The target is an ABM domain-containing protein from Alphaproteobacteria.

Target sequence: MSYYCRTVKFTFISEFAKKSFISQLNSSVNDVDFERGLIQRIFFDTSENQIVQIFVWPDKFSADKRMKEIGDDLLQNLREANVKIERFEGLISEFSINPSYKSSRLS

Starting binder sequence: PPDITFEEALDLYTRLVQAYKADDDEAIGEVRGEIDAVIGYDPEDPDFFGDFRDFVFDLYDEQQQ

Here is the predicted structure of the unmutated complex.
């Protein structure tokens, strides 16, 4: 079974718009993803007005099922906040984690 | 290329997603028929939802230019 990666880059018109959008995602969408089978999520800033989210799902079906739940709300939020997105998706060829390391929560 | 605006595509996508959430086969079929009438999708496309989603996001990206 091949895991499925969904990567989204968000570009905001301001740092304020970025913070507001992230707060909404964390409070209403991102918390539910693990309940829906999300394996891993990586969040990082690429610039003052830009972030990247990387999602690892068990399969494409799981990723698409989640998008069937939230895709309309996401698109409406993107439009209202004038957020530019770039999307990259595909089957994962290799997924490896060094077992000597323990994941940590960053704030 | 289909003569459809982002706002029209978003309306169709929203209605499709809501029909799936409700598990309403009749509504799903009705919305798929409307989408096919505008875009001409292959009814045997095994990834219809994903392909239409990508189309709508692509229209969003074009609108931002």
């Amino acid at each position: 079974m091949s895991y499925y990666c969904r990567t989204v880059k968000f570009t905001f018109i301001s740092e304020f718009a970025k913070k507001s959008f992230i707060s909404q995602l964390n409070s209403s969408v991102n918390d539910v993803d693990f309940e829906r089978g999300l394996i891993q999520r990586i969040f990082f800033d690429t610039s003052e007005n830009q972030i990247v989210q990387i999602f690892v799902w068990p399969d494409k079906f799981s990723a698409d099922k989640r998008m069937k739940e939230i895709g309309d709300d996401l698109l409406q939020n993107l439009r209202e906040a004038n957020v530019k997105i770039e999307r990259f998706e595909g089957l994962i060829s290799e997924f490896s984690i060094n077992p000597s390391y323990k994941s940590s929560r960053l704030s | 290329p289909p003569d459809i605006t982002f706002e029209e595509a978003l309306d169709l996508y929203t209605r499709l997603v809501q029909a799936y959430k409700a598990d309403d086969d009749e509504a799903i079929g009705e919305v798929r028929g409307e989408i096919d009438a505008v875009i001409g999708y292959d009814p045997e496309d095994p990834d219809f939802f994903g392909d239409f989603r990508d189309f709508v996001f692509d229209l969003y990206d074009e609108q931002q230019q």

All structures and binding effects described here are computed predictions, and none is a laboratory measurement.

## Step 1

Making Y13D + D47H in the binder is predicted to diminish binding, so the starting design stays. Y13, on the binder's first helix, lies against G71, D72 and L75 of a target helix, while D47, in a binder loop, forms a salt bridge with target K60. The variant cannot be placed reliably. Aspartate would exchange an aromatic surface for a negative charge beside target D72, and histidine would probably weaken the salt bridge, so either could contribute.

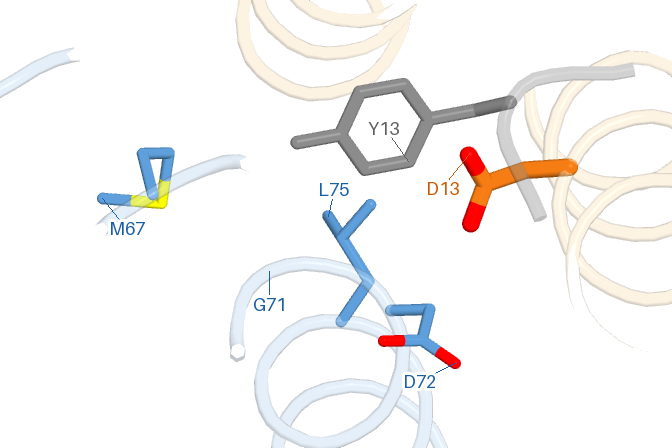
Y13D is shown with target M67, G71, D72 and L75, with the old side chain gray, the new one orange and target residues blue. Throughout, dashed lines are the polar contacts of just the one model drawn; only those that persist from model to model count as bonds in the text.

## Step 2

Q18R + R53A is predicted to leave binding about unchanged and is not kept. Binder Q18 hydrogen-bonds to target D72. R53, on the binder's third helix, has mixed surroundings: it touches target M67 and pairs with D64 and E89, but sits near the positive R6, K60 and R87. Alanine would remove attraction and repulsion together, which might even out, though the variant's placement is uncertain.

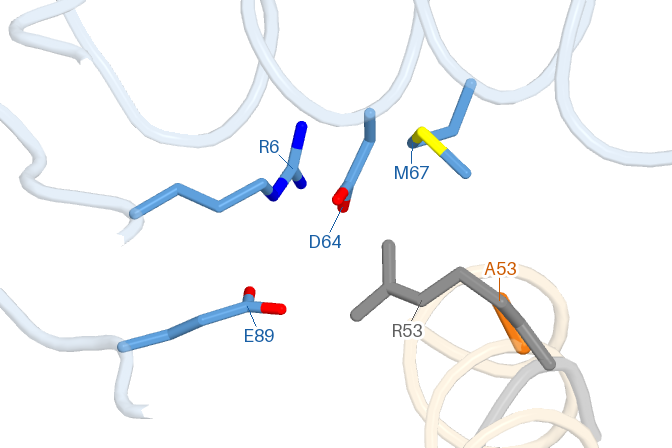
R53A is shown with target R6, D64, M67 and E89.

## Step 3

With F6Y + Y20L + F49M, predicted binding diminishes, and the starting design is retained. Binder F6 only grazes target R79, whereas Y20 rests against target K68 and F49 against M67 and K68. No dependable binding arrangement emerges. Aromatic rings offer broad surfaces to such long side chains, so losing the rings at 20 and 49 is a plausible cause.

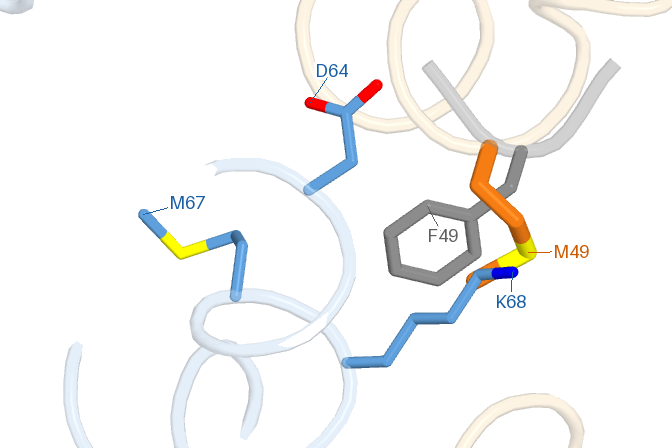
F49M is overlaid on the earlier design's pose, with target D64, M67 and K68.

## Step 4

L10M + D54E + F57I is also predicted to diminish binding and is dropped. Binder L10 touches target L75, and binder D54 pairs with target R87. Binder F57 occupies a largely hydrophobic patch between a target helix and strand, formed by L74, L75, L78, I85 and R87. The variant's position is unresolved, but shorter, branched isoleucine may cover that patch poorly. The other replacements are milder, though not tested separately.

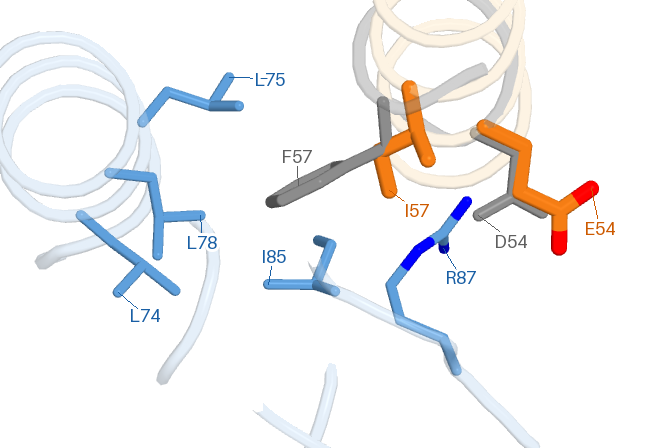
F57I and D54E are laid onto the earlier design's pose, with target L74, L75, L78, I85 and R87.

## Step 5

The pair F57L + Y60N diminishes predicted binding, leaving the starting design in place. Binder Y60 lies against target L78, R79 and V83 and hydrogen-bonds to the backbone of L78 and V83. Asparagine is probably too short to do the same, and leucine at 57 offers less surface than phenylalanine. These are inferences, since the variant yields no trustworthy complex.

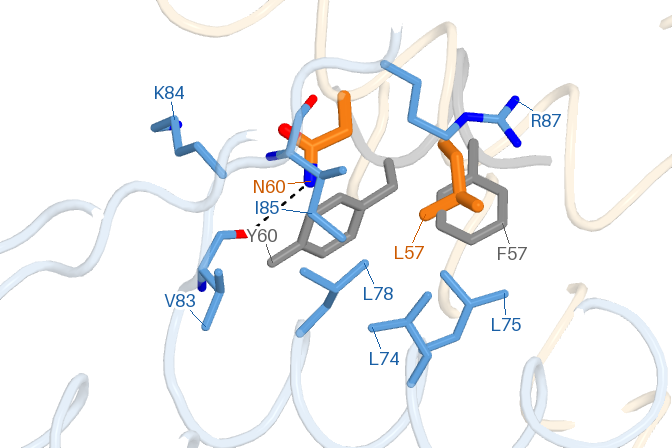
F57L and Y60N are shown with target L74, L75, L78, V83, K84, I85 and R87.

## Step 6

V17N + R53E is predicted to boost binding greatly, and the variant becomes the best design so far. On the binder's first helix, V17 only touches target D72. N17 keeps that contact, reaches target K68 and hydrogen-bonds to the backbone of M67, adding a polar anchor.

Binder E53 still touches target M67 but now forms a salt bridge with R87, which the arginine would have repelled. It also escapes the like-charge approaches to target R6 and K60, at the price of losing the bridges to D64 and E89 and sitting near the negative D64. Elsewhere, binder D58 loses its bridge to target R87, and binder Y60 shifts its side-chain contact from target V83 to I85. Both replacements make chemical sense, and their shares of the gain cannot be separated.

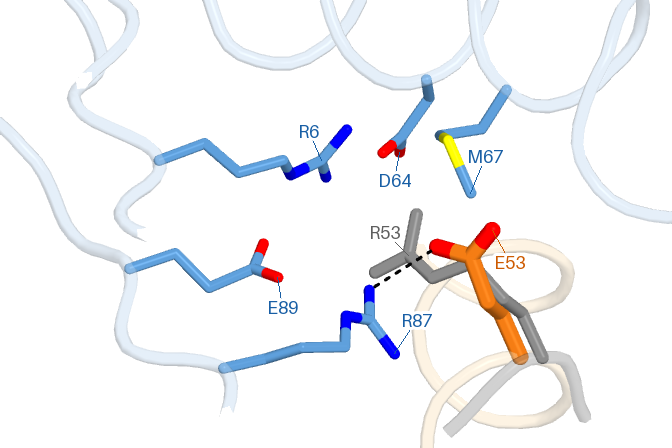
R53E is shown with target R6, D64, M67, R87 and E89.

## Step 7

Relative to the new best design so far, F6V + E53R is predicted to diminish binding sharply and is discarded. No reliable complex is obtained. Restoring arginine at binder position 53 would turn the salt bridge with target R87 into repulsion, the likelier explanation. Binder F6 has only marginal contact with target R79, but shrinking it might disturb the binder's own packing.

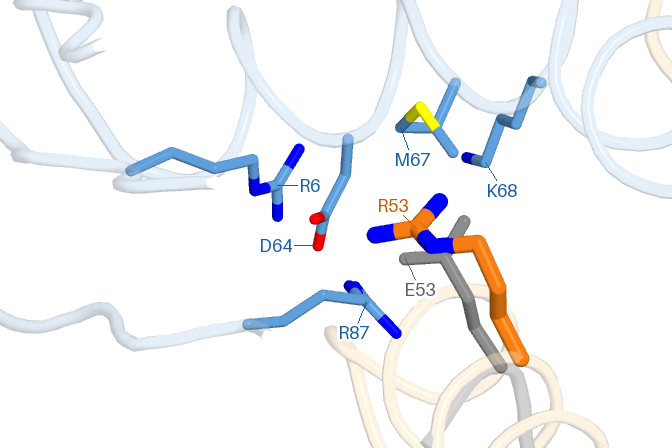
E53R is overlaid on the earlier design's pose, with target R6, D64, M67, K68 and R87.

## Step 8

Predicted binding holds steady with E7Q + Q18A, which is not carried forward. The salt bridge from binder E7 to target R79 becomes a hydrogen bond from Q7, so a neutral polar partner appears adequate there. Binder Q18 now only brushes target D72, and A18 makes no lasting contact, so there seems little to lose.

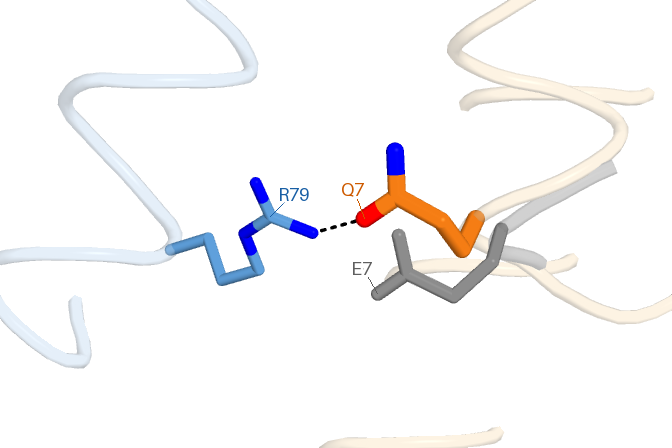
E7Q is shown with target R79.

## Step 9

L10F + P46F makes no appreciable difference to predicted binding, and the best design so far stands. Binder F10 keeps the leucine's contact with target L75 and extends to Q76 and R79. Position 46, in a binder loop, has no persistent target contact with either side chain. Meanwhile binder Q64 loses its contact with target K84 and its hydrogen bond to the V83 backbone, which may offset the added surface.

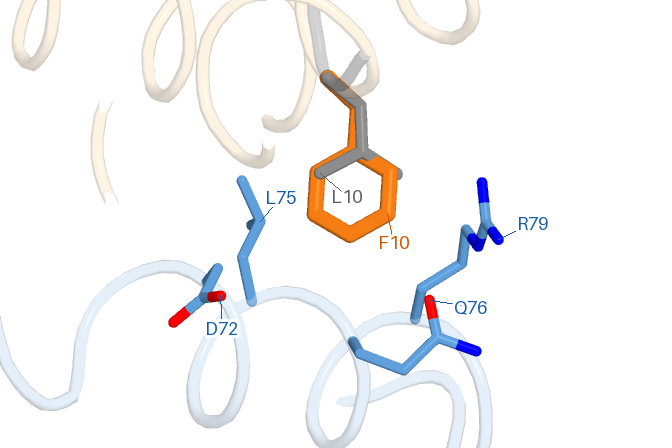
L10F is shown with target D72, L75, Q76 and R79.

## Step 10

F49M + F57V is predicted to diminish binding substantially and is set aside. In the best design so far, binder F49 covers target D64, M67 and K68, and binder F57 covers M67, L75, I85 and R87. The two rings thus flank target M67. The variant has no credible placement, but flexible methionine and small valine would probably leave this central surface poorly filled.

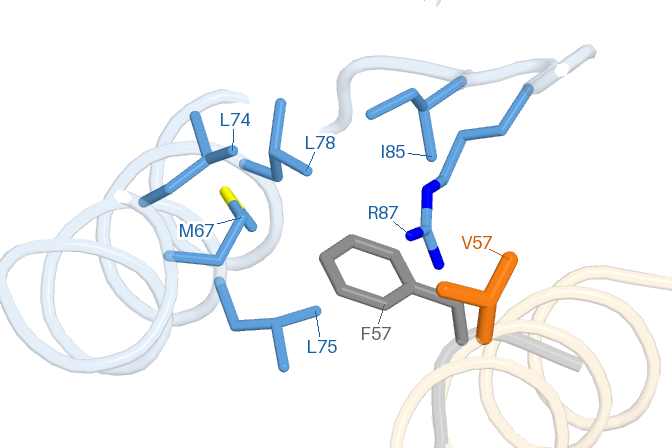
F57V is laid onto the earlier design's pose, with target M67, L74, L75, L78, I85 and R87.

## Step 11

K21R + I39T + Q64L is predicted to boost binding, and all three replacements enter the best design so far. Binder R21 does what lysine did: it touches target E69, hydrogen-bonds to its backbone and forms a salt bridge with D72. Arginine's broader charged group may suit this acidic spot. Binder N17 also gains a hydrogen bond to target D72.

Near the end of the binder's third helix, L64 keeps the contact with target K84 but gives up glutamine's hydrogen bonds to N82 and the V83 backbone. Position 39, on the binder's second helix, makes no stable target contact before or after. The contacts do not clearly explain the gain or identify which replacement supplies it.

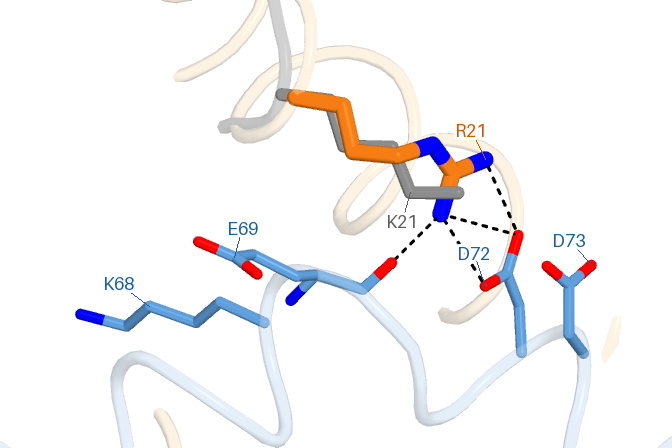
K21R is shown with target K68, E69, D72 and D73.

## Step 12

A large drop in predicted binding follows from F49M + F57T, so the step 11 design stays. This again removes both binder rings around target M67, and no convincing complex results. Threonine is about the size of valine and would also bring a hydroxyl toward the hydrophobic target L75 and I85. Since F49M is present in both this step and step 10, position 57 cannot be blamed alone.

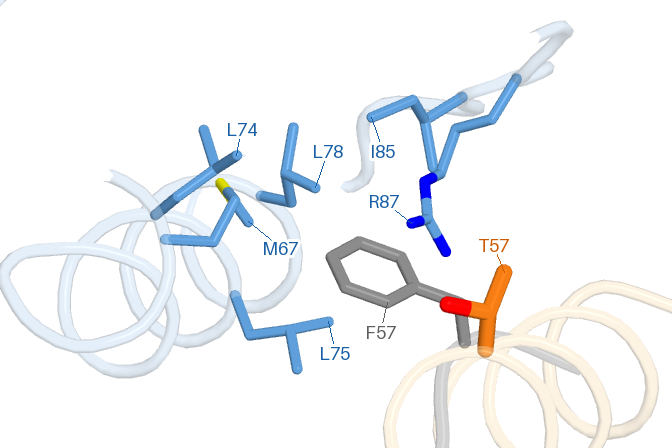
F57T is overlaid on the earlier design's pose, with target M67, L74, L75, L78, I85 and R87.

## Step 13

F49L + V56A is predicted to diminish binding markedly and is not adopted. Here binder F57 is intact and V56 has only a glancing contact with target L75, which points toward the loss of F49 over target D64, M67 and K68. Leucine may be a poor substitute for the flat ring. However, the variant's placement is doubtful, and alanine at 56 could also loosen the binder's core.

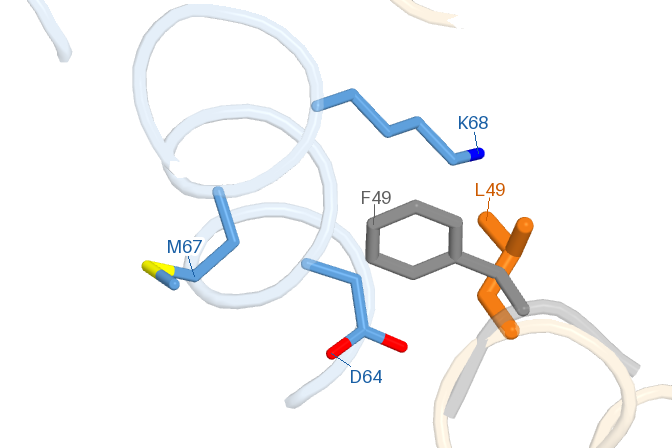
F49L is laid onto the earlier design's pose, with target D64, M67 and K68.

## Step 14

The combination L10A + D47E + D61M strongly diminishes predicted binding and is dropped. Binder D47 and D61 make only faint contact with target K60 and K84, respectively, whereas binder L10 sits against target L75. Alanine would probably leave a gap there, and phenylalanine's tolerance in step 9 is consistent with a need for hydrophobic bulk. No reliable structure is available to check this.

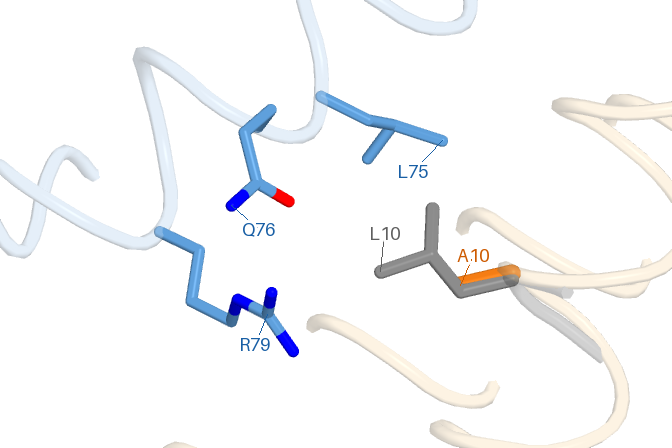
L10A is overlaid on the earlier design's pose, with target L75, Q76 and R79.

## Step 15

Y13F + I35V + D61M is predicted to have little effect on binding, and the best design so far is unchanged. Binder F13 preserves the contacts with target G71, D72 and L75, suggesting that the tyrosine hydroxyl is dispensable. Binder M61 settles against target K84 and I85, while binder position 35 stays out of steady contact. Binder N17 trades its hydrogen bond to target D72 for one to the G71 backbone. That D61M is tolerated here strengthens the suspicion of L10A in step 14.

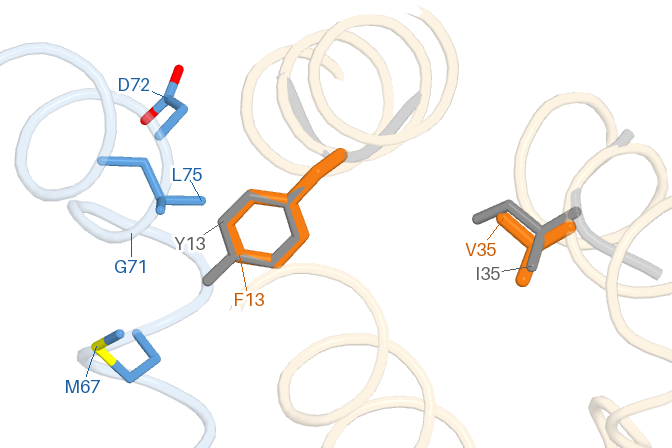
Y13F and I35V are shown, with target M67, G71, D72 and L75.

## Step 16

With N17A + R21N + E53Q, predicted binding diminishes steeply, and the variant is discarded. Alanine cannot make binder N17's hydrogen bonds to target D72 and the M67 backbone. Neutral side chains at binder 21 and 53 cannot form the salt bridges to target D72 and R87. The complex is too uncertain to interpret, and any of these losses could matter.

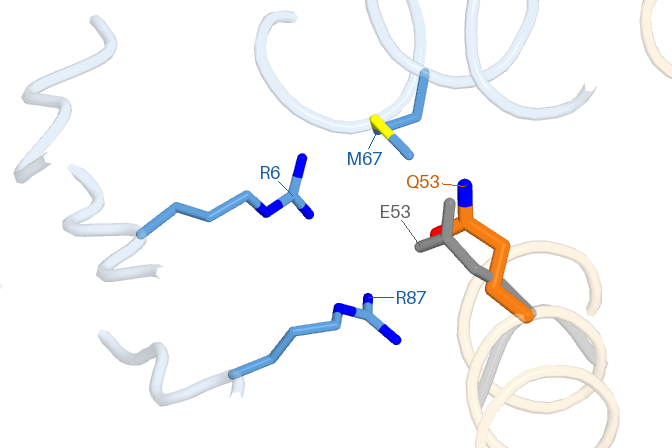
E53Q is laid onto the earlier design's pose, with target R6, M67 and R87.

## Step 17

L10R + Y13R + L64R is predicted to diminish binding by a wide margin and is not kept. Binder L10 and Y13 both cover target L75, and binder L64 lies along target K84. Arginines would bring charge onto that leucine and close to the positive target R79 and K84. This mismatch plausibly outweighs any attraction to target D72, although the variant finds no dependable orientation.

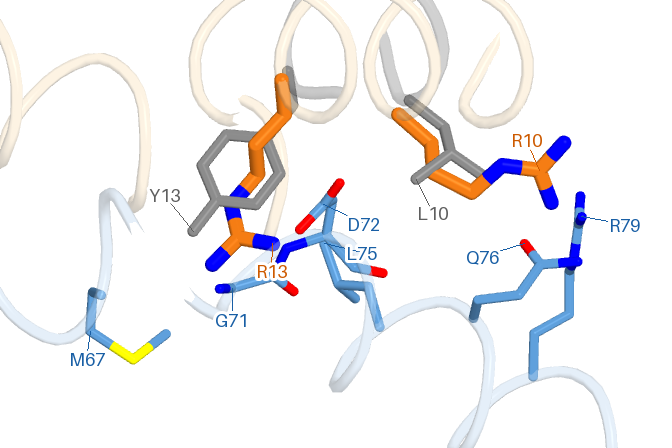
Y13R and L10R are overlaid on the earlier design's pose, with target M67, G71, D72, L75, Q76 and R79.

## Step 18

Predicted binding is greatly diminished by N17K + F49K + L64A, so the best design so far remains. Lysine at binder 17 may be too long to reproduce asparagine's close hydrogen bonds, and both new lysines would sit near target K68. The variant also loses the F49 ring over target M67 and shortens the side chain facing target K84. Without a reliable placement, these possible causes stay entangled.

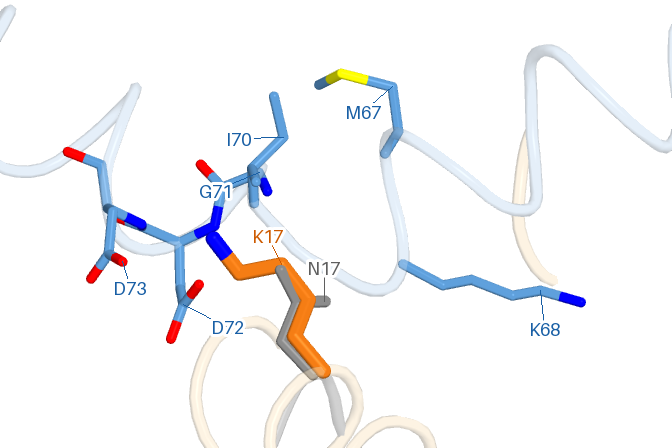
N17K is laid onto the earlier design's pose, with target M67, K68, I70, G71, D72 and D73.

## Step 19

F6N + Y13L is predicted to diminish binding considerably and is set aside. The binder's ring at 13 lies over target G71, where the lack of a side chain leaves room for a flat group. Leucine may fit there less well than tyrosine or phenylalanine. The variant's placement is again uncertain, and polar asparagine at 6 could harm the binder's fold even though F6 hardly reaches target R79.

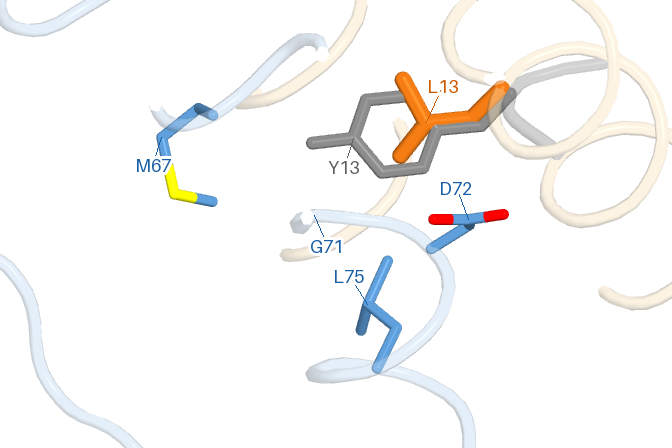
Y13L is overlaid on the earlier design's pose, with target M67, G71, D72 and L75.

## What the predictions favor

The best design overall comes from step 11 and carries V17N + K21R + I39T + R53E + Q64L. It is predicted to bind far better than the start, with a confidently modelled interface.

Final binder sequence: PPDITFEEALDLYTRLNQAYRADDDEAIGEVRGEIDAVTGYDPEDPDFFGDFEDFVFDLYDEQLQ

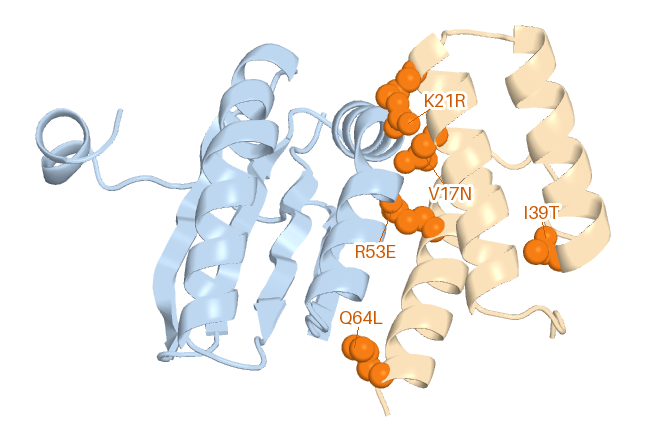
The final complex is shown with the target pale blue, the binder pale orange and the side chains that differ from the start as orange spheres.

The predictions favor broad hydrophobic coverage of target M67, G71, L75, L78 and I85 by the binder's first and third helices. That means phenylalanine at binder 49 and 57, tyrosine or phenylalanine at 13, and leucine or phenylalanine at 10. Tyrosine at binder 60 combines this coverage with hydrogen bonds to the backbone of target L78 and V83.

Around that surface, they favor matched polar partners: asparagine at binder 17 for target D72 and the M67 backbone, a positive side chain such as arginine at 21 for target E69 and D72, and glutamate at 53, alongside binder D54, for target R87. Leucine at binder 64 is accommodated beside target K84. Binder positions 7, 18, 35, 46 and 61 appear more forgiving.

The changes to avoid are removing the rings at binder 13, 49, 57 or 60, shrinking L10, putting charge over target L75, and facing target K68 or R87 with positive side chains. Replacing binder F6 also calls for caution, as every variant that does so fares worse. Because replacements are always tested in combination, these preferences are inferences from recurring patterns.